Scientist: The target is the formate dehydrogenase F4B subunit from Rhodobacterales: MSLAAQNQEDRLLSLASDLVDRTPEPPSFLGAGIMAAAALDLAHDSRSFARKLEIAHALVLRECVTLAEDLGLIEIDDRQDRSQRLFFRLSDLGRSRVSACVTG

The starting binder is a nanobody, numbered sequentially along its chain: EVQLVESGGGLVQPGGSLRLSCAASDYSIRFFDMGWYRQAPGKGREFVAAISYSGSTNYADSVKGRFTISRDNSKNTVYLQMNSLRAEDTAVYYCAAGVGSPTEYDYWGQGTQVTVSS

Here is the predicted structure of the unmutated complex.
Amino acid sequence: MSLAAQNQEDRLLSLASDLVDRTPEPPSFLGAGIMAAAALDLAHDSRSFARKLEIAHALVLRECVTLAEDLGLIEIDDRQDRSQRLFFRLSDLGRSRVSACVTG
Amino acid sequence: EVQLVESGGGLVQPGGSLRLSCAASDYSIRFFDMGWYRQAPGKGREFVAAISYSGSTNYADSVKGRFTISRDNSKNTVYLQMNSLRAEDTAVYYCAAGVGSPTEYDYWGQGTQVTVSS
Repeated sequence: MSLAAQNQEDRLLSLASDLVDRTPEPPSFLGAGIMAAAALDLAHDSRSFARKLEIAHALVLRECVTLAEDLGLIEIDDRQDRSQRLFFRLSDLGRSRVSACVTG
Repeated sequence: EVQLVESGGGLVQPGGSLRLSCAASDYSIRFFDMGWYRQAPGKGREFVAAISYSGSTNYADSVKGRFTISRDNSKNTVYLQMNSLRAEDTAVYYCAAGVGSPTEYDYWGQGTQVTVSS
């Protein structure tokens, strides 16, 4: 793992921690990691996130659904094909939560 | 899939100590809450200790002050230090990992036997 990739992971984990700490009705830490990845342009789909962060893809898929359907913090742009890959981006609410962590 | 492998169990006298390890393979535990459970013969599985992704810990009353859970994400491993062991601590000890609630674990190890006997 390169130094640049480790720095990106550290930025992701730091933002994820802030999101959990500062968000009313917070996401799980994995969910916050997914949001952070989208915000930092580190991943926009479930398989890329799972590979980069060394997490089982099935857990990432389940968490994406929770973030989108239960919490409204992301939007799923494209889902399900034979690859079982979800494409995601922050919702307006998700962007608001991230902005609150960056400015505050 | 995450595979959890417990080790460190064995036979120990009352008052002794053991350190259990739970090593994860293939996937990082960085995002997981981790826990230890135990099951004695003829009894249900009972909670022992948990450690969150951030390092916050929680213990069953029966083990507080005697057992310590810890994690080392760089080694992908969780530990249970068991001191002042008693006969009632005899059980198979299971490691568990999950995201979200500590009561909803996605992965379980196969267990390691701890026997406290004279």

What does the site look like?

Colleague: It is largely helical, with a hydrophobic patch that includes target Leu13, Phe29, Leu30, Leu53, Ile55 and Leu59, and charged residues such as Glu9, Glu54 and Arg62 nearby. All the structures and binding effects we discuss are model predictions, not experimental findings.

Scientist: Binder Arg30 in CDR1 rests against target Leu13 and Phe29, and binder Tyr107 in CDR3 against target Leu59. If I drop R30L with Y107I from the panel, do I miss a better binder?

Colleague: No, predicted binding declines. The new leucine only grazes target Glu9 and Phe29, and the isoleucine hardly reaches target Leu59. Both may be too short to preserve the packing, though their effects can't be separated.

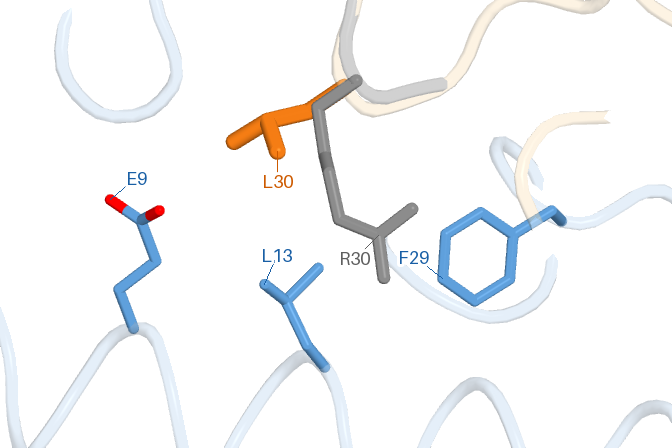
R30L is shown near target Glu9, Leu13 and Phe29, with the old side chain gray, the new one orange and target residues blue. Only one of the repeated predictions is pictured each time, with dashes for its possible hydrogen bonds; some don't hold up in repeat predictions, and the text doesn't count them.

Scientist: In CDR3, binder Pro102 has no steady target contact, while Asp106 forms a salt bridge with target Arg62. Would P102G with D106S make the binder better?

Colleague: Probably not; the prediction is far worse. Neither new residue holds a contact. Losing the charge pair is a plausible cause, although glycine could also loosen the loop.

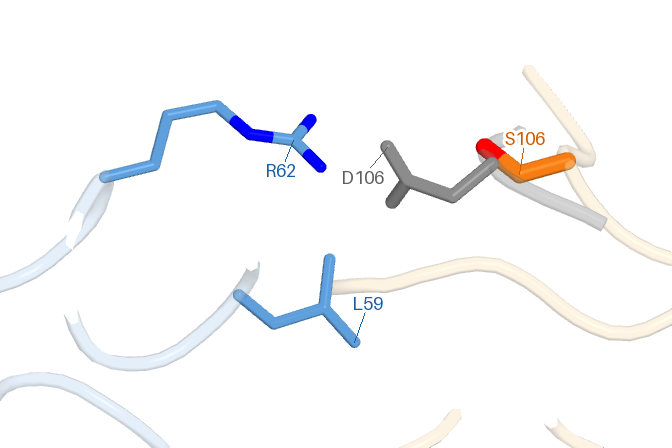
D106S is shown with target Leu59 and Arg62.

Scientist: Now pair D106S, at that salt bridge, with I29F in CDR1, where the isoleucine makes no lasting contact. Does binding rise?

Colleague: No, it is predicted to fall sharply, and the binder can't be placed reliably. Two poor variants share D106S, which casts suspicion on it without isolating it.

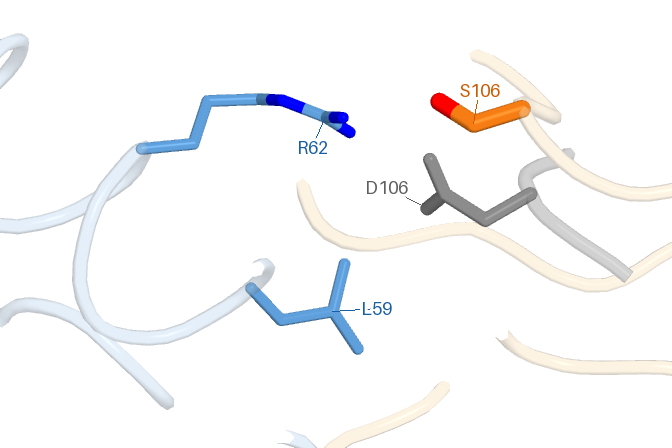
This variant's D106S is shown beside target Leu59 and Arg62.

Scientist: Binder Tyr53 in CDR2 lies against target Phe29, and binder Val99 in CDR3 against target Leu30. What does Y53W with V99H do to binding?

Colleague: It greatly weakens predicted binding, leaving no dependable structure. Tryptophan may be too bulky, or histidine too polar for a leucine neighbor.

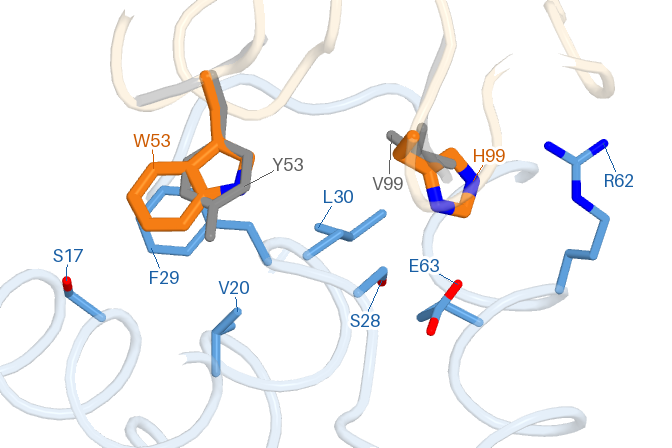
V99H and Y53W are shown with target residues including Val20, Phe29, Leu30 and Arg62.

Scientist: Binder Phe31 in CDR1 nestles among target Leu13, Phe29, Leu30, Leu53 and Ile55. Imagine changing only F31Y. How would affinity compare?

Colleague: Predicted affinity is far lower, and the binding geometry is uncertain. Tyrosine adds just a hydroxyl, so I infer a snug, oily pocket with little room for a polar group, which would also have to shed its water.

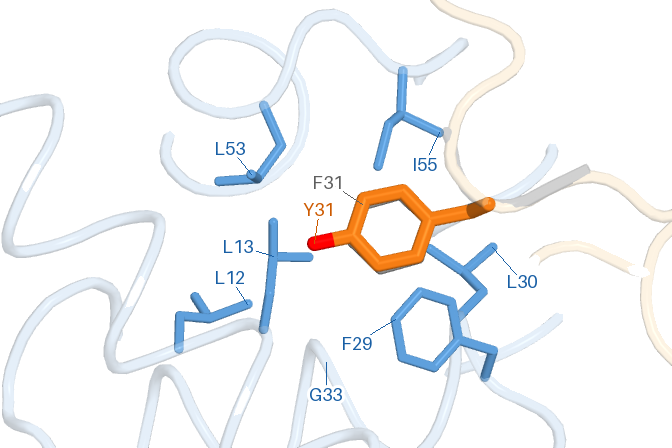
F31Y is shown among target residues including Leu13, Phe29, Leu30, Leu53 and Ile55.

Scientist: Binder Tyr27 in CDR1 covers the target loop at Glu54, Ile55 and Ala56. I'm tempted to drop Y27E. Would I be missing a better binder?

Colleague: No, drop it; computed binding declines. Glutamate still touches target Ile55 and Ala56 and gains a hydrogen bond to the Ala56 backbone, but loses contact with Glu54. That bond probably can't repay removing a broad ring and putting negative charge near an acidic residue.

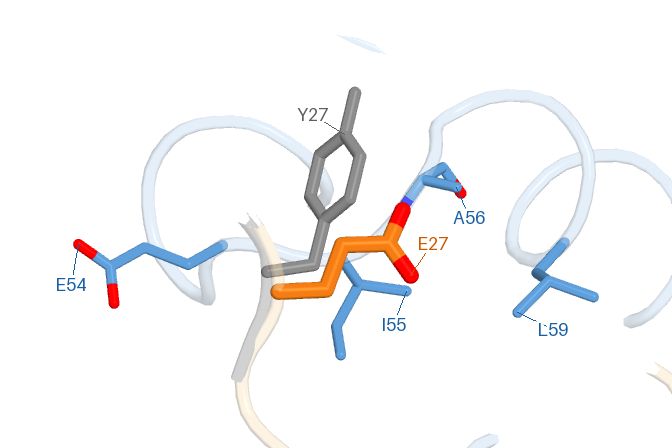
Y27E is shown with target Glu54, Ile55, Ala56 and Leu59.

Scientist: Binder Ser28 in CDR1 makes a backbone-to-backbone hydrogen bond with target Glu54, and binder Phe31 fills the hydrophobic pocket. Would S28Y with F31M be an improvement?

Colleague: Probably not; it is modelled as far worse, with no trustworthy placement. Tyrosine might crowd the backbone pairing, and flexible methionine might fill the pocket less well than a flat ring.

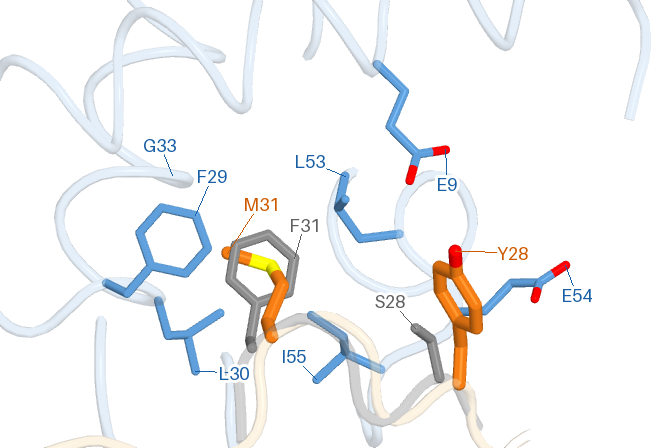
F31M and S28Y are shown with target residues including Phe29, Leu30, Leu53 and Glu54.

Scientist: Binder Gly100 in CDR3 has no stable contact with the target. Does binding rise after G100S?

Colleague: Yes, predicted binding rises, and this becomes the working design. The serine brushes target Ser28, Arg62 and Glu63, while binder Val99 gains packing against target Leu59. Serine is less flexible than glycine, so it may settle the loop and position its neighbor better.

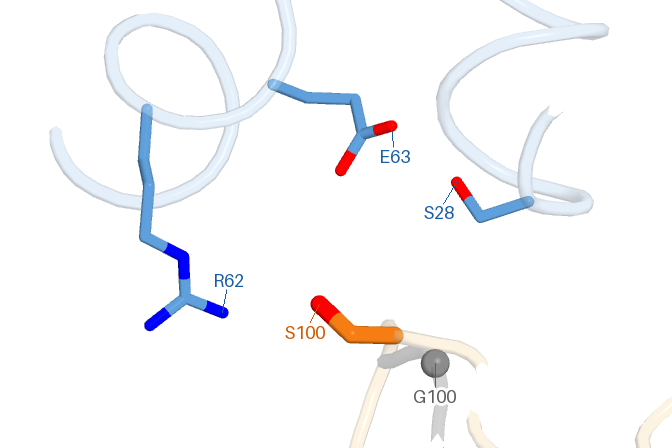
G100S is shown with target Ser28, Arg62 and Glu63.

Scientist: Neither binder Ile29 in CDR1 nor Ser54 in CDR2 touches the target consistently. What does I29L with S54N do?

Colleague: It strengthens predicted binding, so both join G100S in the working design. Neither new residue gains a steady contact, so the contacts don't explain the improvement or tell us which substitution matters.

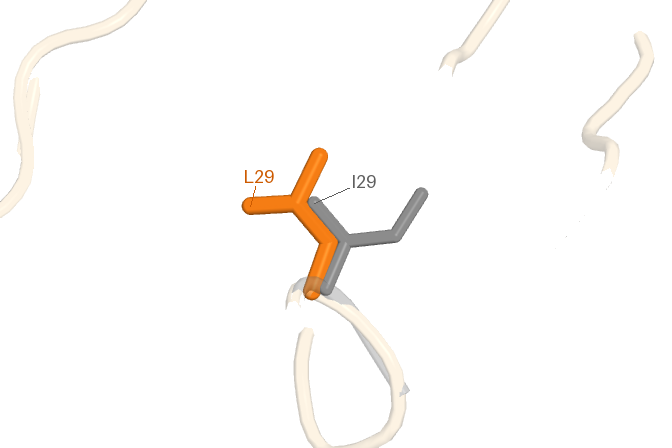
I29L is shown, with no target residue close enough to draw.

Scientist: Imagine a variant differing from the working design only by F31V, replacing the ring that touches five-residue-deep into the hydrophobic patch. How would its affinity compare?

Colleague: Its expected affinity is far lower. Valine keeps target Phe29 and Ile55 but loses Leu13, Leu30 and Leu53, and binder Ser28 stops packing against target Glu54. Taken with F31Y, this suggests the pocket needs both a nonpolar side chain and a close match in size.

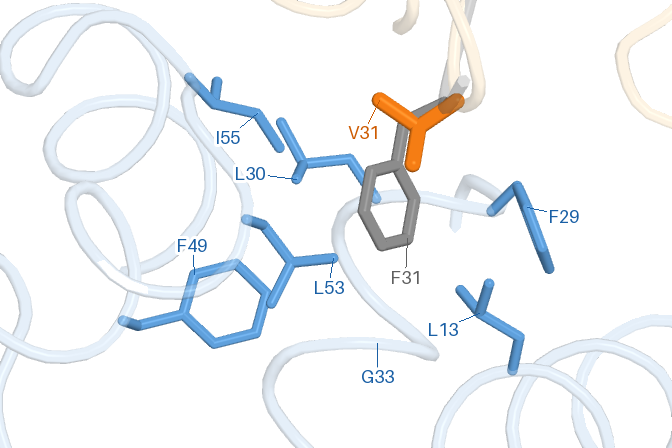
F31V is shown among target residues including Leu13, Phe29, Leu30, Leu53 and Ile55.

Scientist: Binder Asp33 in CDR1 lacks a steady contact, while Val99 now leans on target Leu30 and Leu59. Would dropping D33A with V99E cost me a better binder?

Colleague: No, predicted binding declines steeply, and no clear bound arrangement emerges. A carboxylate against leucines is probably costly, though losing binder Asp33 could contribute.

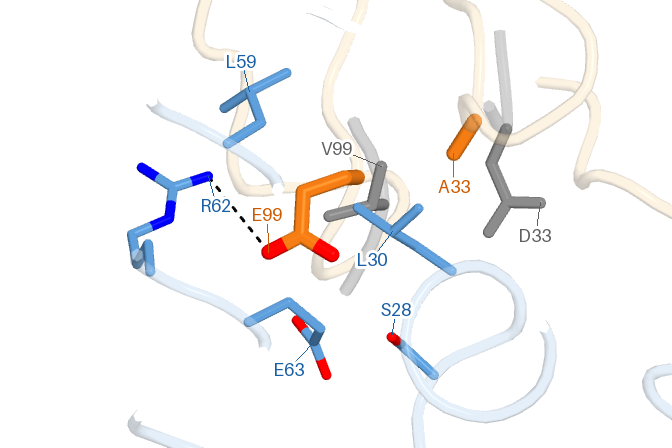
V99E and D33A are shown with target residues including Leu30, Leu59, Arg62 and Glu63.

Scientist: Binder Tyr27 now rests on target Ile55 and Ala56, and binder Ser28 both packs against target Glu54 and bonds to its backbone. Would Y27F with S28D make the binder better?

Colleague: Probably not; the prediction is much worse, and too uncertain to read contacts from. Aspartate could repel target Glu54, but I can't rule out a role for the missing tyrosine hydroxyl.

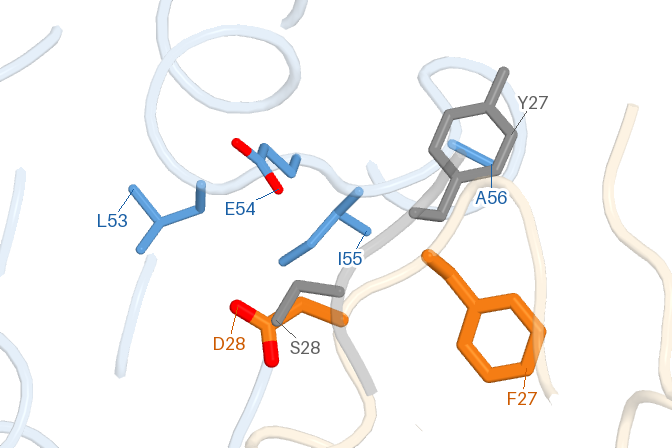
S28D and Y27F are shown with target Leu53, Glu54, Ile55 and Ala56.

Scientist: Binder Gly98 and Pro102, both in CDR3, make no persistent target contact. Tell me whether binding rises after G98R with P102G.

Colleague: Yes, it rises in the prediction, and both enter the working design. Neither engages the target steadily, so an altered loop shape is only a guess. Since P102G is acceptable here, D106S looks the likelier problem in their earlier pairing.

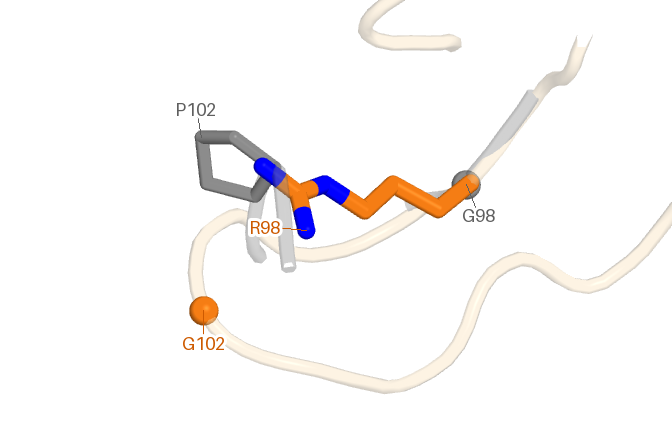
G98R and P102G are shown, with no target residue near enough to draw.

Scientist: Binder Leu29 and Asn54 still have no regular partners on the target. What does L29F with N54R do to binding?

Colleague: It weakens modelled binding greatly. The arginine forms a salt bridge with target Asp21, but the phenylalanine finds no steady contact, and binder Ser28 loses its packing against target Glu54. A disturbance of CDR1 may outweigh the new charge pair, or the arginine may carry its own cost.

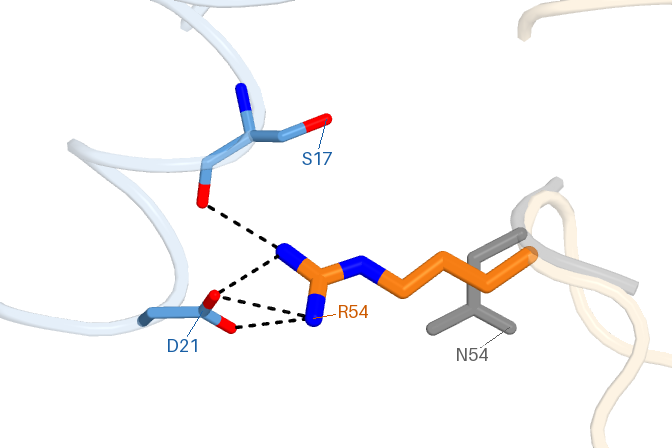
N54R is shown with target Ser17 and Asp21.

Scientist: Then imagine L29F alone, replacing that same non-contacting leucine. How would affinity compare with the working design?

Colleague: Predicted affinity is lower, though the loss is smaller than with the pair. The ring again makes no steady target contact, so its bulk may act indirectly on the shape of CDR1. The comparison also suggests that N54R adds harm in that pairing, despite its salt bridge.

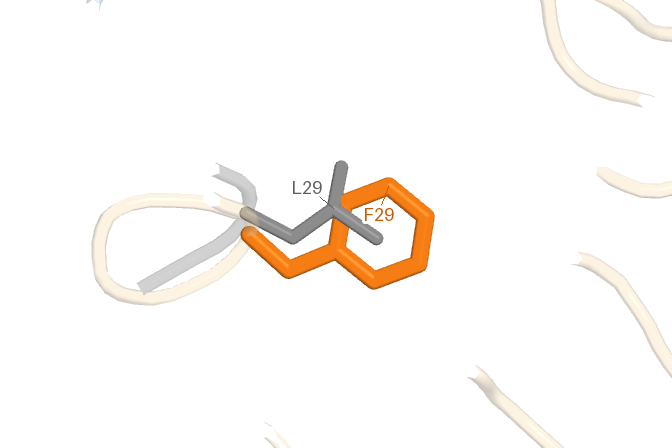
L29F is shown, with no target residue within drawing range.

Scientist: Binder Asp33 in CDR1 and Ser56 in CDR2 hold no lasting target contacts. If I skip D33E with S56K, do I miss a better binder?

Colleague: No, it is predicted to bind about the same, so the working design stays. Neither new residue engages the target. Binder Tyr53 picks up target Val20 while binder Ser28 loses packing against target Glu54, and those shifts may cancel.

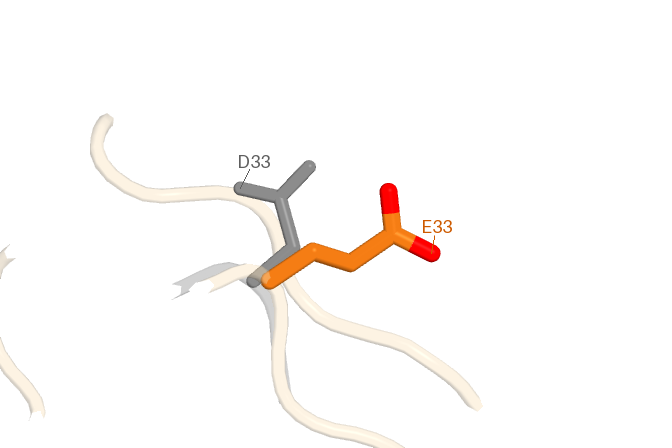
D33E is shown, with no target residue close enough to include.

Scientist: Binder Ser28 has its backbone bond and packing with target Glu54, and binder Tyr53 sits against target Phe29. Would S28N with Y53R improve things?

Colleague: Probably not; computed binding is far worse, with no reliable orientation on the target. Asparagine may crowd the close backbone approach, and arginine gives up a contact between aromatic rings. Either could be responsible.

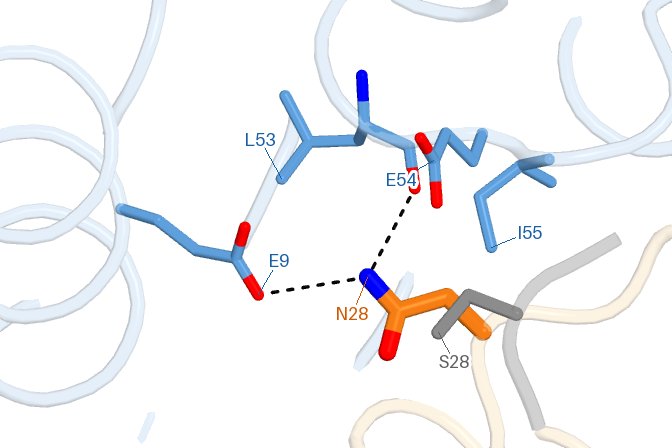
S28N is shown with target Glu9, Leu53, Glu54 and Ile55.

Scientist: Which design comes out best overall?

Colleague: The one carrying I29L, S54N, G98R, G100S and P102G. It is predicted to bind far better than the start, with a confidently modelled interface. Its sequence is: EVQLVESGGGLVQPGGSLRLSCAASDYSLRFFDMGWYRQAPGKGREFVAAISYNGSTNYADSVKGRFTISRDNSKNTVYLQMNSLRAEDTAVYYCAARVSSGTEYDYWGQGTQVTVSS

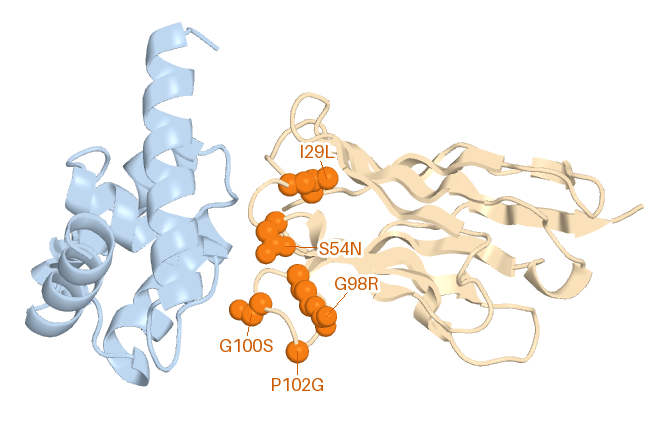
The whole final complex is shown with the target pale blue, the binder pale orange and side chains that differ from the start as orange spheres.

Scientist: So what does this target want from a binder?

Colleague: The predictions favor phenylalanine at binder position 31, filling the pocket of target Leu13, Phe29, Leu30, Leu53 and Ile55. Around it, they favor aromatic or nonpolar packing: binder Tyr27 on target Ile55 and Ala56, binder Tyr53 on target Phe29, binder Val99 on target Leu30 and Leu59, and binder Phe32 and Tyr107 on that same Leu59.

The favored polar features are a small serine at binder position 28, paired with the backbone of target Glu54, and salt bridges from binder Asp106 to target Arg62 and from binder Arg30 to target Glu9. That arginine also lies against target Leu13. Among these residues, only Tyr27 and Phe31 are tested by single substitutions, so the other preferences are less certain.

The predicted gains come from leaving those residues in place and adjusting loop positions with little direct contact: binder Ser100, Leu29 together with Asn54, and Arg98 together with Gly102. The predictions argue against shrinking binder Phe31 or adding a hydroxyl to it, glutamate at 27, and phenylalanine at 29. More tentatively, they disfavor larger side chains at 28, polar ones at 99, and removing the negative charge at 106.